# Side-chain replacements in a nanobody against adenosylcobinamide kinase

The target was adenosylcobinamide kinase, a bacterial enzyme of vitamin B12 biosynthesis. The site spanned two helical stretches, one carrying Val72 and Gly73 and the other Val113 and Asn116, along with loop residues such as Asp75, Gly76 and Ala118.

Target sequence: MSRIVLVTGGARSGKSRLAEGMALAYGDPLGYVATGRAGDGEMAERIARHRQRRGSMWQTMEEPLLLKEVIVGHDGYFKAILVDCVTLWLSNLLFAHNDRGRVLDEVRELADVLPNLATPLVLVTNEVGAGIVPENALARTFRDLAGEANQILASAADEVHVAMCGLPLKLKG

Starting nanobody: DVQLQESGGGLVQAGGSLRLSCAASGSISSLRSVGWWRQAPGKEREFVARIYNSGSKYLADSVKGRFTISIDSAENTLALQMNRLKPEDTAVYYCFALDSDNYWGQGTQVTVSS

Predicted structure:
């Protein structure tokens, strides 16, 4: 199985189900990194589902900012790590730094560590740029930033998949 | 299997320094990565630092600028140089190695007094 997999798609595309299935194939135990805060209703439901499995297959790690650190720190600890998701991580970084250059530096630092990892990693992200171009500058900045980050991560990944209409399409690997 | 043995722990005043060492039964250079984790009383183990066989080094944000990780290939030992120690660095420090499996040492106590 490929060691580093990026899964992308739009809202309700089936990307989370696809990514979870890929991680499950590696066995037990599995790491689940939640980059959204528990106050987000959708993220809270995802976290609750994975916590329901606590003590069996999945261990949940809530980490909105220090993604590289949690991955490197747990390298070799799990059979695979699922990150849910890159898009929220980028949003968190942009909010914390208010500096797109620093956000992209964080993304490059993550990409730089990926070849060293022994633990299979499944990263979930979004195709943010496929929708309507936002009217406000901050939303346009985030749209462009997410697209650039996805390219950096896709370049470092062994496989890239897109989920469209509930169907997977392999773009790389 | 790789056996790991830590040494160099002890009691030190805040602001002081300690150097931890980890001896391995097999060649450290043949392992995918080696490093250090720590566990404070009542807390989860947390990552401190690691070196991959590529030479890449990673340190936790809480110790960057204060701790240095290194390998002495001639002695086949992993070291953690800890400077400007703080009371919050008090923990049992574990040597960690990763290959096809993971391996842990027994731990060495580091206590930093105010």
């Amino acid at each position: 199985m490929s060691r580093i997999v990026l899964v992308t798609g739009g809202a309700r595309s089936g990307k989370s189900r696809l990514a979870e299935g890929m991680a499950l194939a590696y066995g037990d135990p599995l790491g689940y990194v939640a980059t959204g805060r528990a106050g987000d209703g959708e993220m809270a439901e995802r976290i609750a589902r994975h916590r329901q499995r606590r003590g069996s297959m999945w261990q949940t790690m809530e980490e909105p900012l220090l993604l590289k650190e949690v991955i490197v720190g747990h390298d070799g600890y799990f059979k695979a790590i699922l990150v849910d998701c890159v898009t929220l991580w980028l949003s968190n970084l942009l909010f914390a730094h208010n500096d797109r250059g620093r956000v992209l530096d964080e993304v490059r630092e993550l990409a730089d560590v990926l070849p060293n990892l022994a633990t299979p990693l499944v990263l979930v992200t979004n195709e943010v740029g496929a929708g309507i171009v936002p009217e406000n500058a901050l939303a346009r900045t985030f749209r462009d930033l997410a697209g650039e980050a996805n390219q950096i991560l896709a370049s470092a990944a062994d496989e890239v998949h897109v989920a469209m209409c509930g169907l997977p399409l392999k773009l790389k690997g | 299997d790789v056996q790991l043995q830590e040494s160099g722990g002890g009691l030190v005043q805040a602001g002081g320094s300690l150097r931890l060492s980890c001896a391995a039964s097999g060649s450290i250079s043949s392992l995918r990565s080696v490093g250090w984790w720590r566990q404070a009383p009542g807390k989860e183990r947390e990552f401190v630092a690691r070196i991959y066989n590529s030479g890449s080094k990673y340190l936790a944000d809480s110790v960057k600028g204060r701790f240095t990780i290194s390998i002495d290939s001639a002695e086949n030992t992993l070291a953690l140089q800890m400077n400007r120690l703080k009371p919050e660095d008090t923990a049992v420090y574990y040597c960690f190695a990763l290959d096809s499996d993971n391996y842990w040492g027994q731990g060495t106590q580091v206590t930093v007094s105010s």

All structures were computed, and every statement about binding is a prediction from a modelled interface, not a measurement. Numbering runs sequentially along each chain rather than following an antibody scheme. Every replacement was in the nanobody, and each variant was built from and compared with the best design so far.

## 1. Arg32→Pro + Tyr52→Asn

This pair was predicted to diminish binding greatly. Arg32 in CDR1 had hydrogen-bonded to the target backbone at Asn116 and Leu117 and rested against Ala118, while Tyr52 in CDR2 had hydrogen-bonded to the target's Asp75. The variant could not be placed reliably, and either replacement might have been responsible.

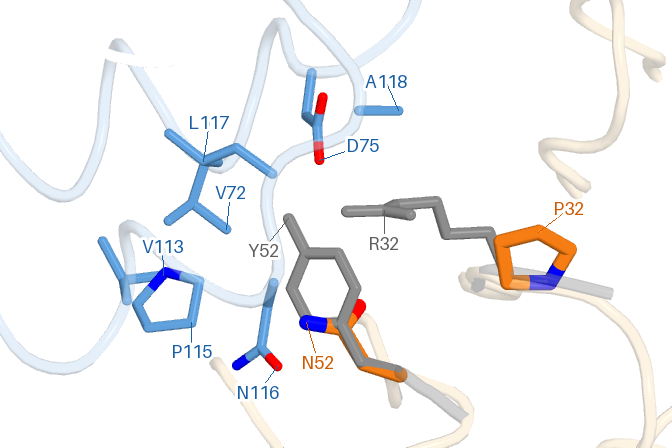
Arg32→Pro and Tyr52→Asn overlaid on the earlier pose near Asp75 and Asn116, with old side chains gray, new ones orange and target residues blue. Each close-up shows one of several predicted models, with close polar atoms joined by dashes; the discussion ignores those that don't recur across predictions.

## 2. Arg32→Ile + Leu98→His

The modelled interaction got much weaker, and no dependable pose emerged. Isoleucine has no side-chain donor to replace the hydrogen bonds of Arg32. In CDR3, histidine put a polar ring where Leu98 had lain against the target's Asp75, Gly76 and Ala118.

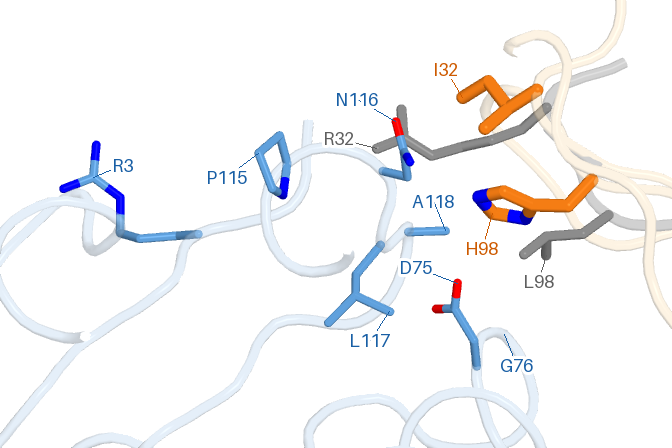
Arg32→Ile and Leu98→His with target residues including Asp75, Gly76, Asn116 and Ala118.

## 3. Tyr58→Ser

Serine at this CDR2 position made a poorer predicted binder. Tyr58 had covered the target's Val72 and Val113 and hydrogen-bonded to Asn116. The new pose was uncertain, but serine was probably too short to do both jobs.

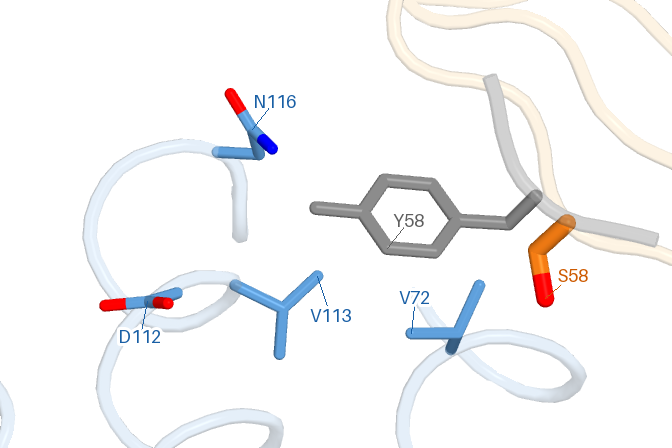
Tyr58→Ser beside the target's Val72, Val113 and Asn116.

## 4. Phe96→Glu + Ser100→Gly

These CDR3 replacements were predicted to boost binding, and both were carried forward. Phe96 had only grazed the target's Asp75, Glu96 only grazed Tyr77, and position 100 made no lasting contact with either side chain.

Elsewhere, framework Phe47 gained contact with the target's Glu69 and Val72, and Arg50 in CDR2 traded a backbone hydrogen bond at Asp75 for one at Gly73. Tyr52 stopped leaning on Asp75, and the binder's Asn102 lost its hydrogen bond to Gly76. The benefit may have been indirect, and neither replacement could be credited alone.

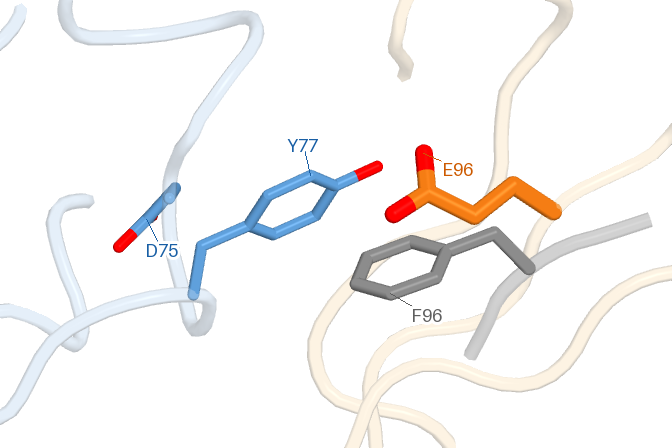
Phe96→Glu with the target's Asp75 and Tyr77.

## 5. Ser54→Leu + Ser56→Pro

With these CDR2 replacements, the modelled interaction got weaker. Both serines had hydrogen-bonded to the target's Asn116. Leu54 made no persistent contact and Pro56 merely lay against Asn116, suggesting that its amide was better served by polar partners.

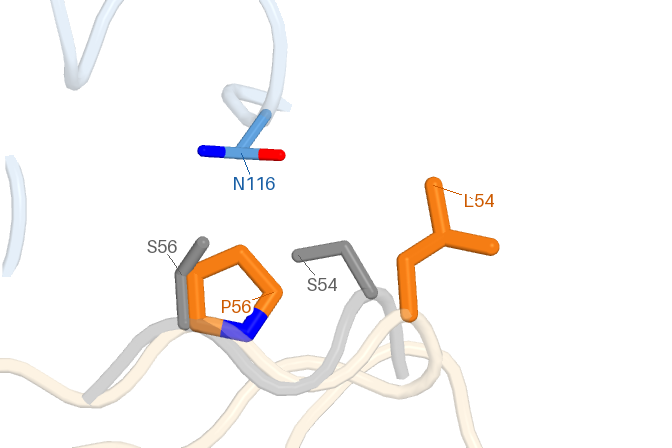
Ser54→Leu and Ser56→Pro around the target's Asn116.

## 6. Arg50→His + Ser54→Lys

The result was a far poorer predicted binder, with no trustworthy pose. Arg50 had lain along the target's Val72 and hydrogen-bonded to the backbone of Val72 and Gly73, which the shorter histidine may have been unable to reach. Lys54 also removed a small hydroxyl partner of Asn116.

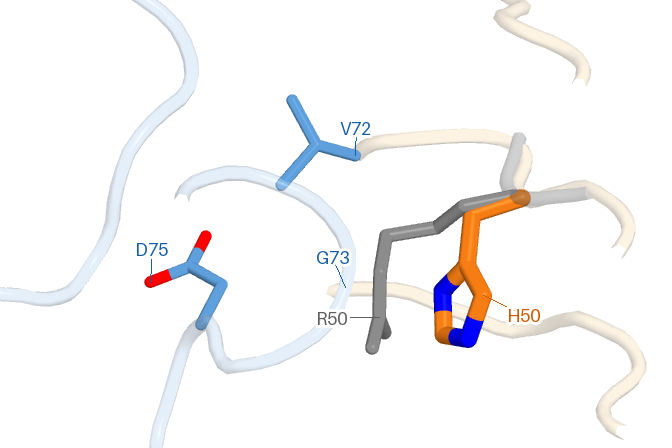
Arg50→His overlaid on the earlier pose, near the target's Val72, Gly73 and Asp75.

## 7. Tyr52→Phe + Leu98→Tyr

Together these were predicted to diminish binding sharply. Phe52 lacked the hydroxyl with which tyrosine could bond to the target's Asp75, and Tyr98 added bulk where leucine had met Asp75 and Gly76. Without a reliable pose, the new contacts were unknown.

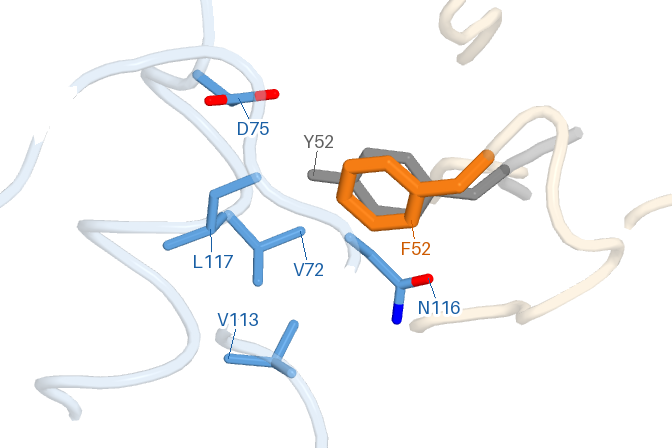
Tyr52→Phe with target residues including Val72, Asp75 and Asn116.

## 8. Arg32→Asn + Tyr58→Glu

The modelled interaction became far weaker, and the binder's placement was uncertain. Asn32 had much less reach than arginine. Glu58 replaced a ring that had touched the target's Lys68, Val72 and Val113, and a carboxylate would be a poor cover for those valines.

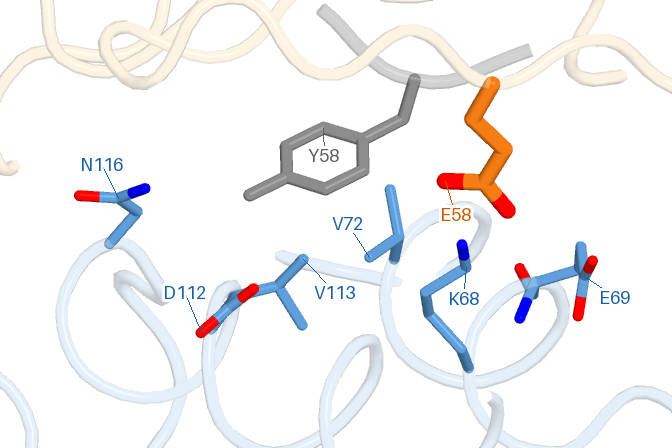
Tyr58→Glu with the target's Lys68, Val72, Val113 and Asn116.

## 9. Arg32→Pro + Tyr52→Phe

This combination gave a much poorer predicted binder with no convincing pose. It removed the groups that could hydrogen-bond to the target's Asn116 and Leu117 backbone and to Asp75. Proline may also have constrained CDR1, though these effects could not be separated.

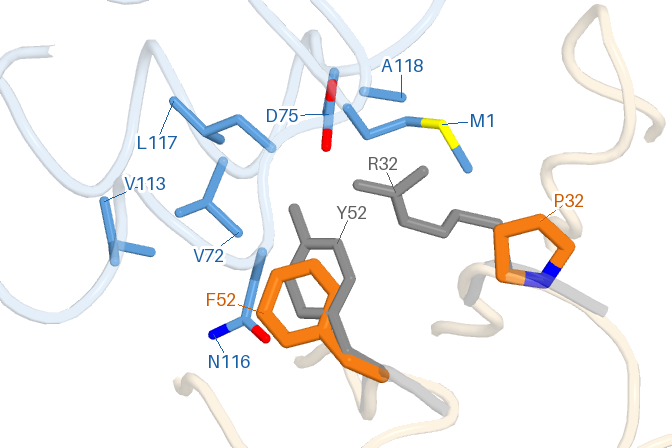
Arg32→Pro and Tyr52→Phe overlaid on the earlier pose, near the target's Asp75, Asn116 and Leu117.

## 10. Arg32→His

Histidine made a better predicted binder, and this variant became the best design so far. His32 kept the hydrogen bond to the target's Asn116 backbone and the contact with Ala118, but gave up the bond to Leu117. Tyr52 also gained contact with the target's Val72.

A compact ring that could still hydrogen-bond may have fitted better than a long, flexible cation. Arginine was evidently dispensable, although the earlier replacements here had all come in pairs and could not be judged alone.

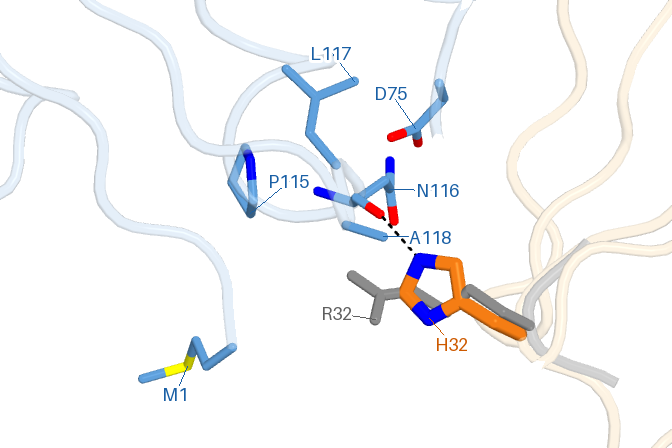
Arg32→His beside the target's Asn116, Leu117 and Ala118.

## 11. Tyr52→Arg + Glu96→Arg

The two arginines were predicted to diminish binding severely, and no reliable pose was found. Arg52 could in principle have paired with the target's Asp75, but it removed the ring lying against Val72 and Asn116. Glu96 had made no stable contact, so any effect of reversing its charge went unexplained.

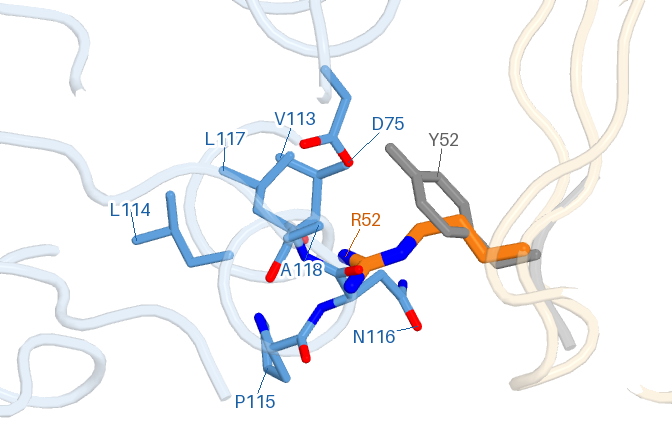
Tyr52→Arg overlaid on the earlier pose, near the target's Asp75, Val113 and Asn116.

## 12. Tyr58→Pro

The modelled interaction got much weaker. The nanobody adopted a different pose, in which Pro58 had no consistent contact with the target. As with serine and glutamate, the likely cost was losing a ring that spanned Val72 and Val113 while hydrogen-bonding to Asn116.

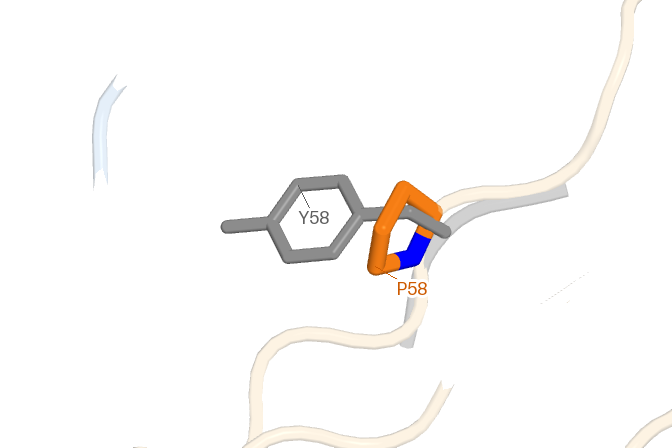
Tyr58→Pro with the old binder laid onto the new pose, where no target residue is close enough to be drawn.

## 13. Tyr52→Phe

Removing this one hydroxyl produced a far poorer predicted binder. The hydrogen bond to the target's Asp75 vanished and the pose shifted, moving the ring from Val72 and Asn116 to Leu66 and Glu69. Tyr58 gained contact with Glu69 but lost Val113 and Asn116, and framework Trp37 lost the target's His74. The bond to Asp75 thus appeared to help hold the interface in register.

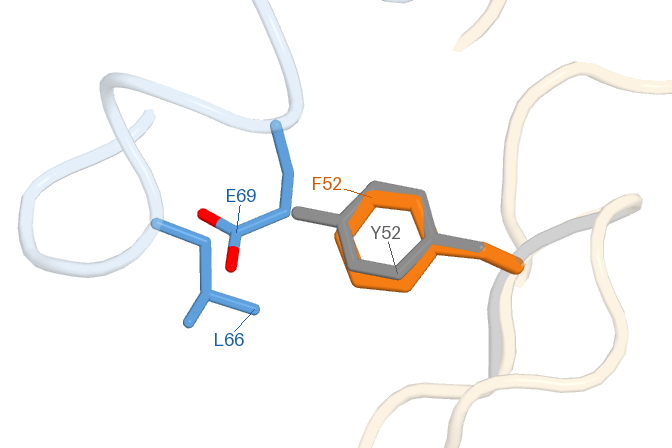
Tyr52→Phe with the old binder laid onto the new pose, beside the target's Leu66 and Glu69.

## 14. Tyr52→Phe + Leu98→Tyr

Repeated with His32 in place, this pair was predicted to diminish binding. Phe52 stayed against the target's Val72 and Asn116 but lacked the bond to Asp75. Tyr98 touched Gly76 and Ala118 instead of Asp75 and Gly76, and the binder's Asn102 lost its contacts with the latter two.

The setback was smaller than with Phe52 alone, so Tyr98 may have steadied the pose without making up for the missing hydroxyl.

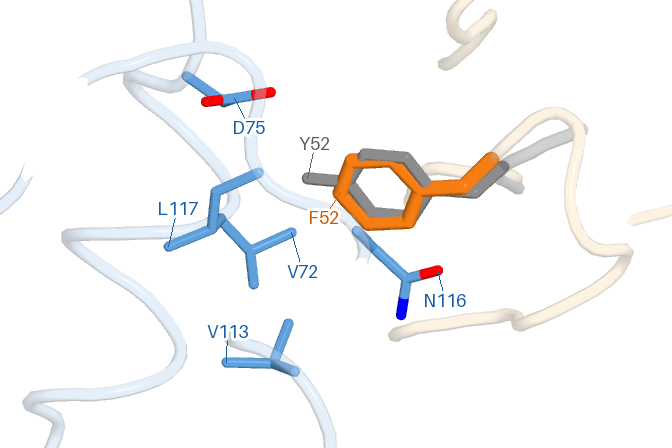
Tyr52→Phe among the target's Val72, Asp75, Val113, Asn116 and Leu117.

## 15. Arg50→Ile + Leu98→Lys

Here the modelled interaction got far weaker. Ile50 still touched the target's Val72 but lost arginine's backbone hydrogen bonds. Lys98 bonded to the backbone of Val72 and Asp75 while losing contact with Gly76.

Trp37, Phe47 and Tyr52 lost contact with the target's His74, Gly73 and Val72, respectively, and the binder's Asp61 came near the like-charged Glu106 and Glu109. The new hydrogen bonds, including one from Tyr58 to the target's Asp112 backbone, apparently did not compensate.

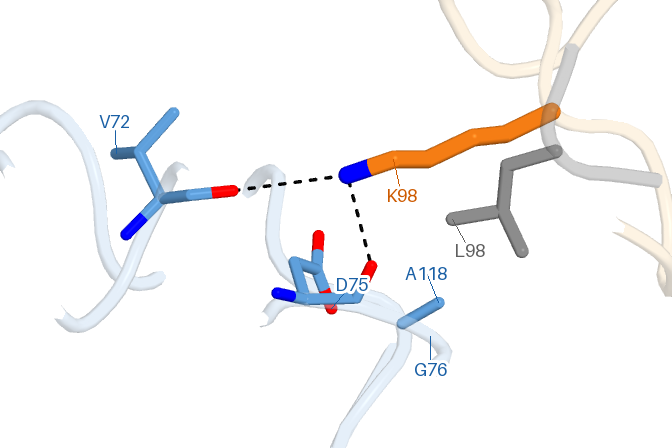
Leu98→Lys with the target's Val72, Asp75, Gly76 and Ala118.

## The overall best design and what the target favors

Variant 10 was the overall best, carrying Arg32→His + Phe96→Glu + Ser100→Gly. It was a far better predicted binder than the starting nanobody, with a confidently modelled interface.

Final sequence: DVQLQESGGGLVQAGGSLRLSCAASGSISSLHSVGWWRQAPGKEREFVARIYNSGSKYLADSVKGRFTISIDSAENTLALQMNRLKPEDTAVYYCEALDGDNYWGQGTQVTVSS

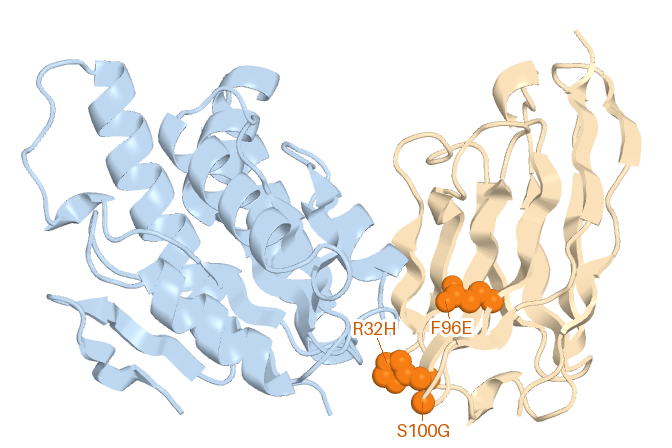
The final complex, with the target pale blue, the binder pale orange and side chains that differ from the start as orange spheres.

The predictions favored tyrosine at binder positions 52 and 58, with rings against the target's Val72 and hydrogen bonds to Asp75 and Asn116, respectively. Position 32 did best with histidine, which bonded to the Asn116 backbone. Arg50 reaching the Val72 and Gly73 backbone, small polar serines at 54 and 56, and Leu98 against Asp75 and Gly76 also looked worth keeping, though that evidence came from paired replacements. Framework Trp37 and Phe47 covered the helix around Gly73 and were never varied, while Glu96 and Gly100 were favored as a pair despite little direct contact.

Above all, the predictions argued against removing the Tyr52 hydroxyl or the Tyr58 ring, and more tentatively against trading the hydrogen-bonding CDR2 side chains for purely hydrophobic ones.